# Editing an antibody Fv against a Brevundimonas response regulator

The target, a response regulator transcription factor from Brevundimonas (possibly a single domain): MAVADLDEEDRPALTPRERDVVRWTAQGLTTRDMGALMGISPHTVGEHLKNIRRKLGTQNSAHTIAVAYRCGELTID

The starting antibody Fv: VH: DVQLQESGPGLVKPSQSLSLTCSVTGYSITSGHHWSWIRQFPGNKLEWMGYITSRGRTRFNPSLKSRFSITRDTSKNQFFLKLNSVTTEDTATYYCTRLRKYTLEFDFWGQGTSVTVSS VL: DIQLTQTTSSLSASLGDRVTISCRASQDIRNFLNWYQQKPDGTVKLLIYYASILQSGVPSRFTASGSGRDYSLAISNLEQEDIATYFCQQDFMYPFTFGGGTKLEIK

Co-folded model of the target and the binder:
């Protein structure tokens, strides 16, 4: 069952790093976990999350993950 | 402030076409969000009719297939509804709305315009 | 199409009361549910989106919750301006659909 989607030309311009952060957040990783994986501080991961929320117009992680699936930034394997 | 306002005739005869205009101020209709028509029948039932994107592509409720179109004039910052072959069942209050691009909520609504289809 | 059912079509309450309005979807809509207020003059305003997020400019006495198929809107400390009809709406699947509305009157 597919959610309401967007035309490809309207998809958000997430960077590769932002896309990774969304994927790991959906998998349940903390900012500390992601920082370790990326070689950066948890604070810097938090800045990626803020930028993602700004780009998608979302207000929290659960909303961001839901919208990311709608926009095709995340897929079910 | 983003404002939307519907205009057009309030009375249309059966079998004719209904045409409405939505005038938008405070935000360009090309700036990223979608622009939608929603109607409310007597008895309060709301029906989403369709939207046009900031780039001009359209998506419609299948229930209105082939009778309904949305167009726009970006120079006037307006978008339009055309509904062909109307019947009394198309009597409703028509709203134009803004639909947020990614999150898909109707965050600004026009005042609504009443349209009666009657002979 | 996804059907949304608001079983209470109207309700009456007193100033200062708390009321709860329910909305049930015909299938799981994964929190893609929004609430709108329609005033008697016909004006419509988004109150809540994604099941529980309060829209900017909406008083905090409006709250909402739910998941799966079952969602609710709560209004506490009712004020005269809350006289309206409240609609739920899903954006999980096209076509977008609305509940039948719950009319709130204050006696």
């Amino acid at each position: 069952m597919a959610v309401a989607d967007l035309d490809e030309e309207d998809r958000p311009a997430l960077t590769p790093r932002e896309r990774d952060v969304v994927r790991w957040t959906a998998q349940g990783l903390t900012t500390r976990d992601m920082g370790a994986l990326m070689g950066i501080s948890p604070h810097t991961v938090g800045e990626h999350l803020k930028n993602i929320r700004r780009k998608l117009g979302t207000q929290n992680s659960a909303h961001t993950i839901a919208v990311a699936y709608r926009c095709g930034e995340l897929t079910i394997d | 402030d983003v404002q939307l306002q519907e205009s057009g005739p309030g009375l249309v005869k059966p079998s004719q076409s209904l045409s409405l205009t939505c005038s938008v101020t405070g935000y360009s209709i090309t700036s990223g969000h979608h622009w939608s028509w929603i109607r409310q029948f007597p008895g309060n039932k709301l029906e989403w009719m369709g939207y046009i994107t900031s780039r001009g592509r359209t998506r419609f409720n299948p229930s209105l297939k082939s009778r309904f179109s949305i167009t726009r004039d970006t120079s006037k910052n307006q978008f339009f509804l055309k509904l062909n072959s109307v019947t009394t069942e198309d009597t409703a209050t028509y709203y134009c709305t803004r639909l947020r691009k990614y999150t898909l909520e109707f965050d600004f609504w026009g005042q609504g315009t009443s349209v009666t289809v009657s002979s | 199409d996804i059907q949304l059912t608001q079983t209470t079509s109207s309700l009456s309450a007193s100033l200062g009361d708390r009321v709860t309005i329910s909305c049930r979807a015909s299938q799981d809509i994964r929190n893609f549910l929004n609430w709108y207020q329609q005033k008697p003059d016909g004006t419509v305003k988004l109150l809540i989106y994604y099941a529980s997020i309060l829209q900017s400019g909406v008083p905090s006495r409006f709250t909402a919750s739910g998941s799966g198929r079952d969602y609710s809107l709560a209004i506490s400390n009712l004020e005269q301006e809350d006289i309206a009809t409240y609609f739920c709406q899903q954006d999980f699947m096209y076509p977008f659909t609305f509940g039948g509305g719950t009319k709130l009157e204050i006696k």

Binder residues are marked HC (heavy chain) or LC (light chain), and unmarked residues belong to the target. Numbering runs sequentially along each chain, without an antibody numbering scheme.

The site has three parts. CDR-L3 meets the target's nonpolar N-terminus, M1 to A4. Basic HC residues face the acidic stretch from D5 to D10. CDR-H3 and the LC surround a helix bearing H63, A66 and R70.

All structures here are predicted, and every outcome is computed from them rather than measured.

## 1. HC T53N / LC M93F

With HC T53N / LC M93F, predicted affinity is higher than in the starting design. HC T53 only grazes D7 and D10, whereas the asparagine amide hydrogen-bonds to D7 and E9. The LC F93 ring extends the methionine's contact with M1 across A2 and V3, and LC Y94 gains a backbone hydrogen bond to A2.

Both edits plausibly help, one matching a polar surface and the other a nonpolar one. This design becomes the current lead.

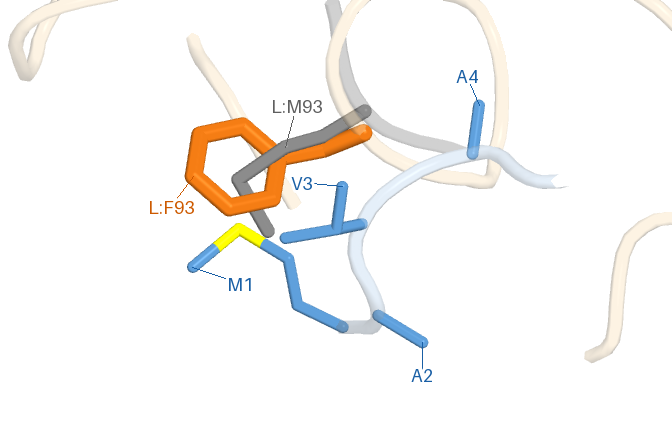
LC M93F, with the old side chain in gray, the new one in orange and target M1 to A4 in blue. Throughout, dashed lines are the polar contacts of just the one model drawn; the text goes by what most predictions agree on, which may be fewer bonds.

## 2. LC Y50I/I53P

LC Y50I/I53P leaves predicted affinity about the same, so the current lead stays. LC I50 keeps the contact with H63 and trades A66 for A62, while proline gives up the contacts of LC I53 with Q59 and H63. New CDR-H3 contacts with V67 may offset the losses.

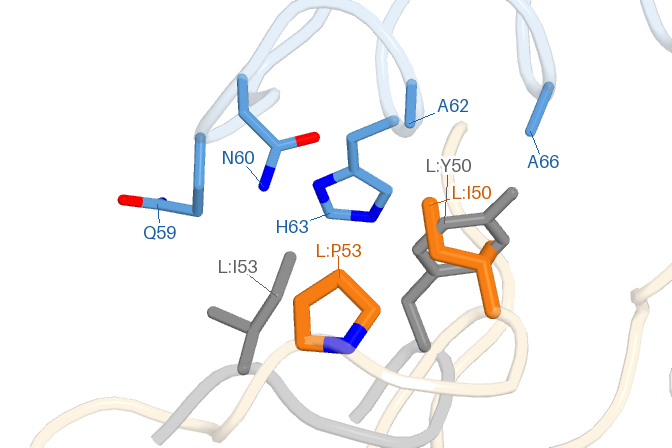
LC Y50I/I53P beside target Q59, N60, A62, H63 and A66.

## 3. HC N53G/S54W

HC N53G/S54W roughly matches the current lead in silico and is not kept. Glycine loses the hydrogen bonds to D7 and E9, but tryptophan rests against D10, which serine hardly reaches. HC R55 and HC R57 also gain salt bridges to D10 and D7, respectively, suggesting that the acidic stretch can be held in more than one way.

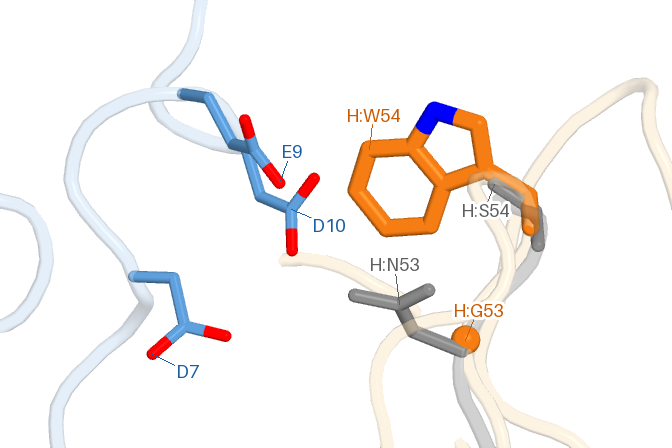
HC N53G/S54W near target D7, E9 and D10.

## 4. LC Y49N/F92M

LC Y49N/F92M is predicted to strengthen binding, and both edits join the current lead. The framework residue LC Y49 lies against Q59 and H63, while asparagine only brushes H63. LC M92 preserves the phenylalanine's contact with V3 and its backbone hydrogen bond to A4. Elsewhere, HC K101 loses a salt bridge to D10. These contacts do not explain the gain.

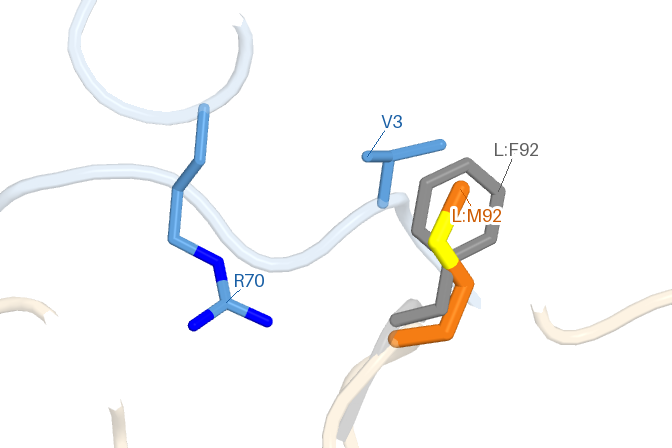
LC F92M with target V3 and R70.

## 5. HC H34Y / LC F93R

Predicted affinity decreases with HC H34Y / LC F93R.

HC Y34 adds a hydrogen bond to D10, which histidine scarcely contacts. However, LC R93 gives up the ring's hold on M1 to V3, and the backbone bond between LC Y94 and A2 disappears. A charged side chain probably suits this nonpolar segment poorly. Neither edit is kept.

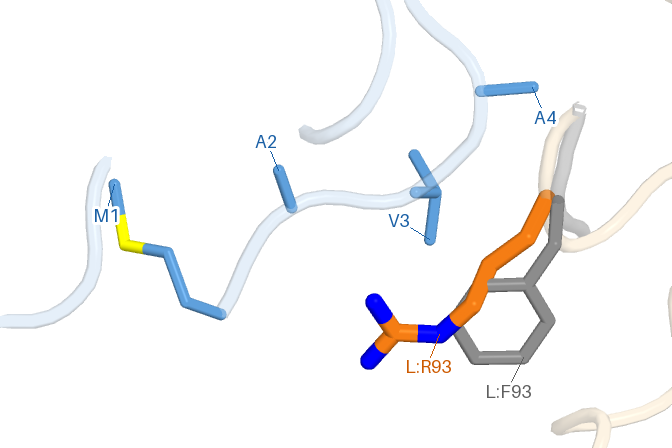
LC F93R beside target M1 to A4.

## 6. HC L104W / LC Y94W

HC L104W / LC Y94W makes little difference to predicted affinity, and the current lead stands. HC W104 keeps the leucine's contact with R70 and also reaches A4, D5 and L6. LC W94 engages A2, A4 and D5, much as tyrosine does. Extra contact alone need not improve a design.

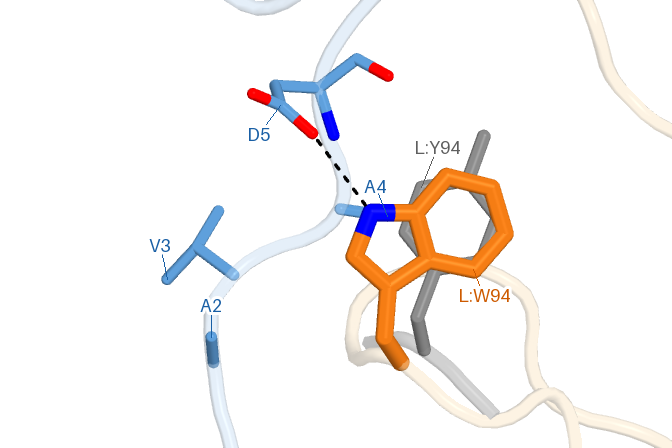
LC Y94W alongside target A2 to D5.

## 7. HC Y102N / LC F93N

After HC Y102N / LC F93N, predicted affinity is far lower, and both edits are dropped. The HC Y102 ring sits among L6, D10, P12, L56 and C71. Asparagine keeps the backbone bond to R70 and bonds to the K55 backbone, but loses that packing. LC N93 likewise retains only glancing contact with the N-terminus. Lost nonpolar contact is the likely cost, though the two edits cannot be separated.

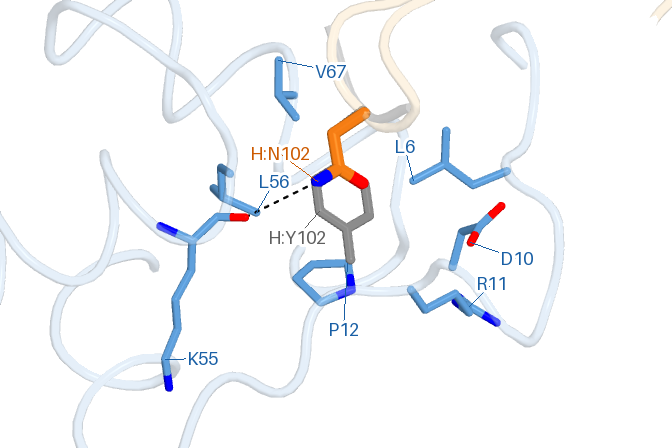
HC Y102N among target L6, D10, P12, K55 and L56.

## 8. HC N53S/T103Q

HC N53S/T103Q is predicted to weaken binding greatly and is discarded. The shorter serine loses the hydrogen bonds to D7 and E9. Glutamine leaves the threonine's contact with H63 and bonds to the backbone of L56 and G57. Meanwhile, D5 loses its links to HC R59 and LC Y94. The new bonds apparently cannot make up for those broken.

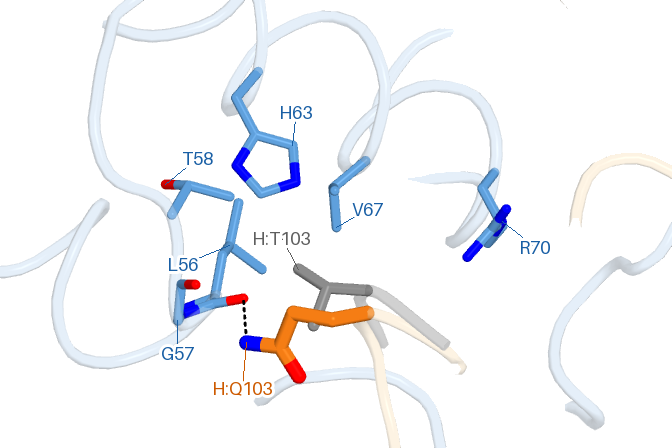
HC T103Q near target L56, G57, H63 and R70.

## 9. HC T103Y / LC Y94L

HC T103Y / LC Y94L underperforms in silico by a wide margin and is not kept. In the current lead, HC T103 touches H63 and bonds through its backbone to R70, while LC Y94 holds A2, A4 and D5. The edited Fv cannot be placed reliably on the target, so its contacts are unknown. Crowding by the larger HC Y103 is one possibility.

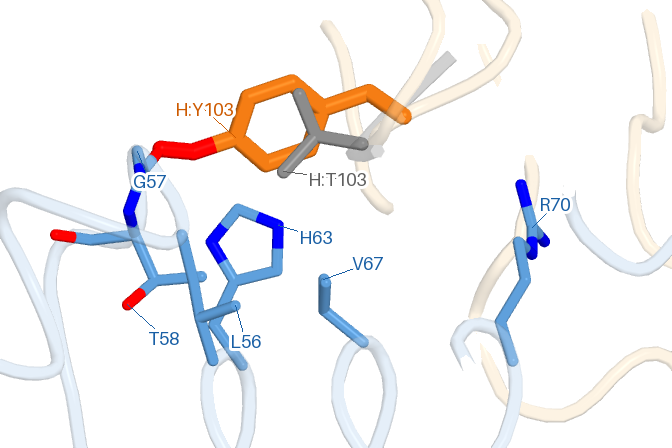
HC T103Y with target L56, G57, H63 and R70.

## 10. LC F32L/Y50D

With LC F32L/Y50D, predicted affinity decreases sharply, leaving the current lead in place. LC F32 lies against A66 and R70, which leucine only skims. LC D50 keeps the tyrosine's contact with H63 but loses A66. Broad aromatic rings seem to cover this helix better than the smaller pair does.

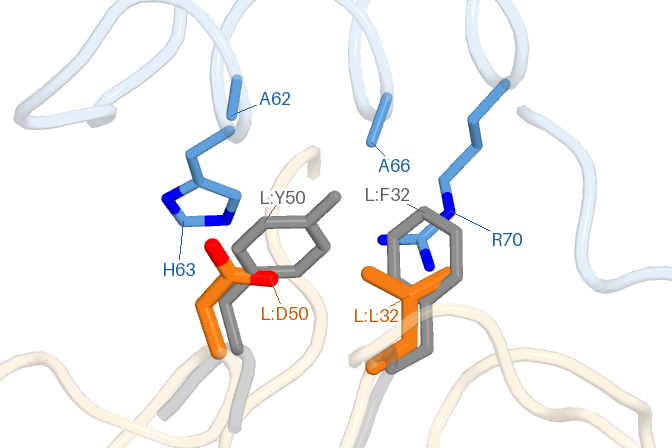
LC F32L/Y50D facing target A62, H63, A66 and R70.

## 11. LC D91G/M92F

LC D91G/M92F gives much lower predicted affinity and is set aside. Glycine keeps the backbone hydrogen bond to R70 but has no carboxylate for the salt bridge. LC F92 loses the methionine's contact with V3 and its bond to A4. Because phenylalanine makes both interactions in the starting design, the missing aspartate is the likelier cause.

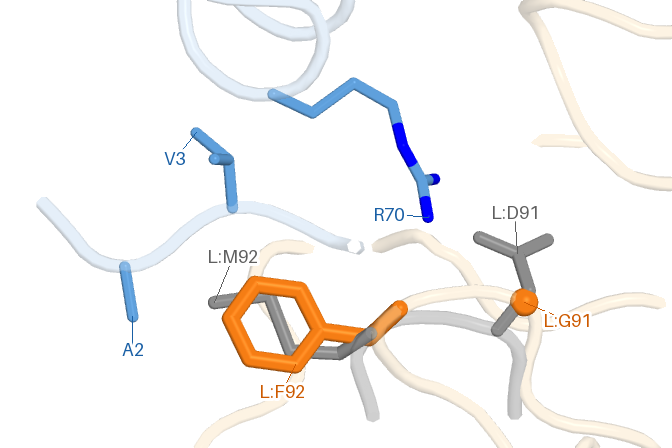
LC D91G/M92F beside target A2, V3 and R70.

## 12. HC L104V / LC F93Y

HC L104V / LC F93Y is predicted to weaken binding, so neither edit is kept. Valine still touches R70, and tyrosine still covers M1 to V3. LC Y94 loses its bond to the D5 backbone, but other contacts form. The contacts offer no clear reason why these conservative edits fall short.

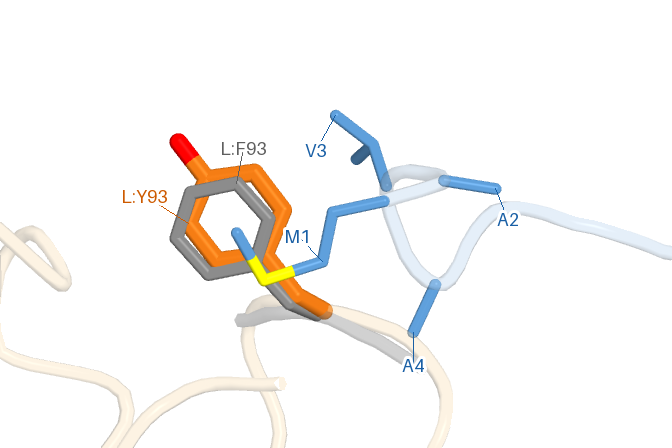
LC F93Y next to target M1 to A4.

## 13. LC R30Y/N49Y

LC R30Y/N49Y outperforms the current lead in silico and replaces it. The restored LC Y49 lies against Q59 and H63 again and now hydrogen-bonds to Q59. Neither residue at LC 30 makes a lasting target contact. Elsewhere, HC K101 regains its salt bridge to D10, while HC R59 loses one to D5.

LC Y49 offers the more direct explanation, although LC Y30 may act indirectly. In hindsight, the gain in trial 4 may owe more to LC F92M than to LC Y49N.

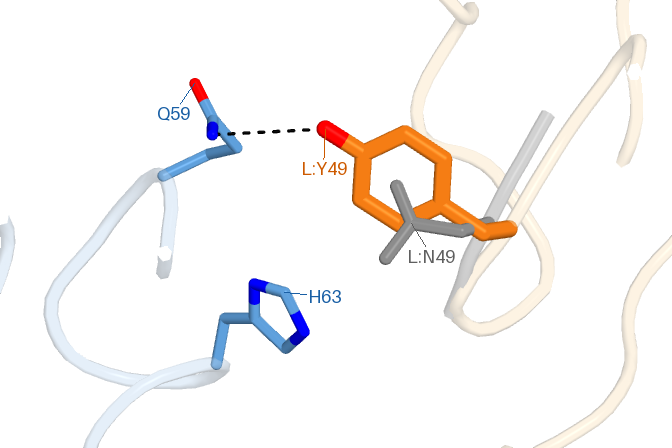
LC N49Y beside target Q59 and H63.

## 14. HC N53Y/R55K

For HC N53Y/R55K, predicted affinity is lower, and the current lead stays. Tyrosine replaces the hydrogen bonds to D7 and E9 with contact against D10, and lysine largely loses the arginine's contact with E9. HC Y51 also lets go of D7. The polar network around the acidic stretch appears to suffer, despite a new salt bridge from HC R57 to D7.

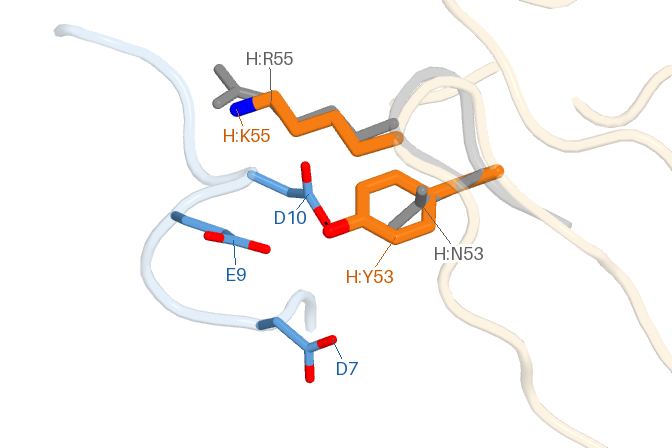
HC N53Y/R55K facing target D7, E9 and D10.

## 15. LC F32E/I53Q

LC F32E/I53Q lowers predicted affinity steeply and is rejected. Glutamate forms a salt bridge with R70 but gives up the ring's packing across A66, V67 and R70. Glutamine loses the isoleucine's close contact with Q59 and H63. Since R70 already pairs with LC D91 in the current lead, another acid may add too little to repay these losses.

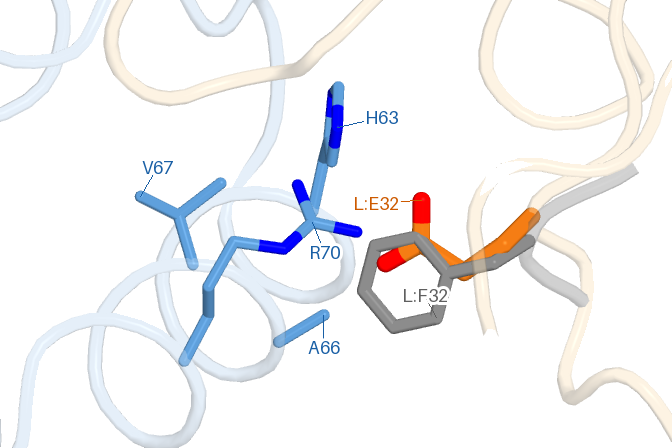
LC F32E near target H63, A66, V67 and R70.

## 16. HC T103H / LC F93R

With HC T103H / LC F93R, predicted affinity is far lower, and neither edit is kept. Histidine retains the threonine's backbone bond to R70 and, like glutamine earlier, bonds to the L56 and G57 backbone. LC R93 again loses the packing along M1 to V3. Every larger residue tried at HC 103 accompanies a large drop, which suggests a size limit, although each comes with a second edit.

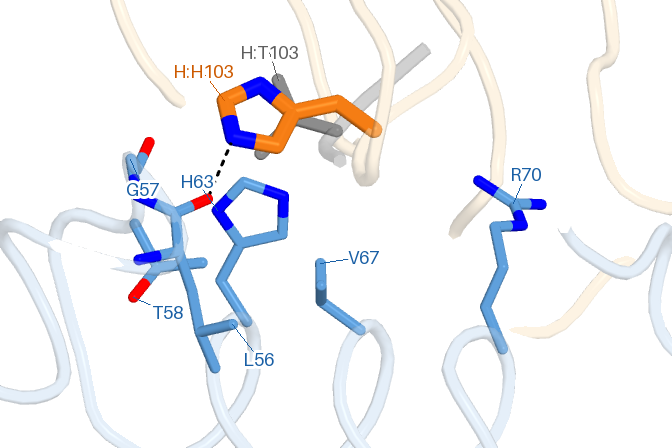
HC T103H among target L56, G57, H63 and R70.

## The final design and what the target wants

The best design comes from trial 13: VH: DVQLQESGPGLVKPSQSLSLTCSVTGYSITSGHHWSWIRQFPGNKLEWMGYINSRGRTRFNPSLKSRFSITRDTSKNQFFLKLNSVTTEDTATYYCTRLRKYTLEFDFWGQGTSVTVSS VL: DIQLTQTTSSLSASLGDRVTISCRASQDIYNFLNWYQQKPDGTVKLLIYYASILQSGVPSRFTASGSGRDYSLAISNLEQEDIATYFCQQDMFYPFTFGGGTKLEIK

It carries HC T53N and LC R30Y/F92M/M93F. Its predicted affinity is far higher than that of the starting Fv, and its interface is modelled with confidence.

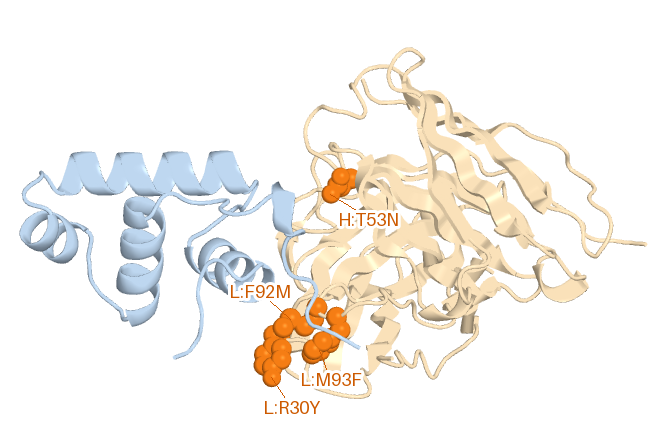
The final complex, with the target in pale blue, the binder in pale orange and side chains that differ from the start as orange spheres.

Because the edits come in pairs, preferences at single positions are inferences. Along the target's N-terminus, the predictions favor nonpolar LC M92 and LC F93, with CDR-L3 backbone bonds to A2 and A4. At the acidic stretch, they favor hydrogen-bond donors, HC Y51 and HC N53, amid basic side chains such as HC R59 and HC K101.

Around R70, they favor an acid at LC 91, an aromatic ring at LC 32 and a compact threonine at HC 103. HC Y102 supplies a ring against L6 and L56, while LC Y49, LC Y50 and LC I53 cover the surface around H63, with some tolerance for change.

The predictions disfavor charged or polar residues at LC 93, added bulk at HC 103, removal of the LC D91 salt bridge, and trading the rings at LC 32 or HC 102 for a new polar contact.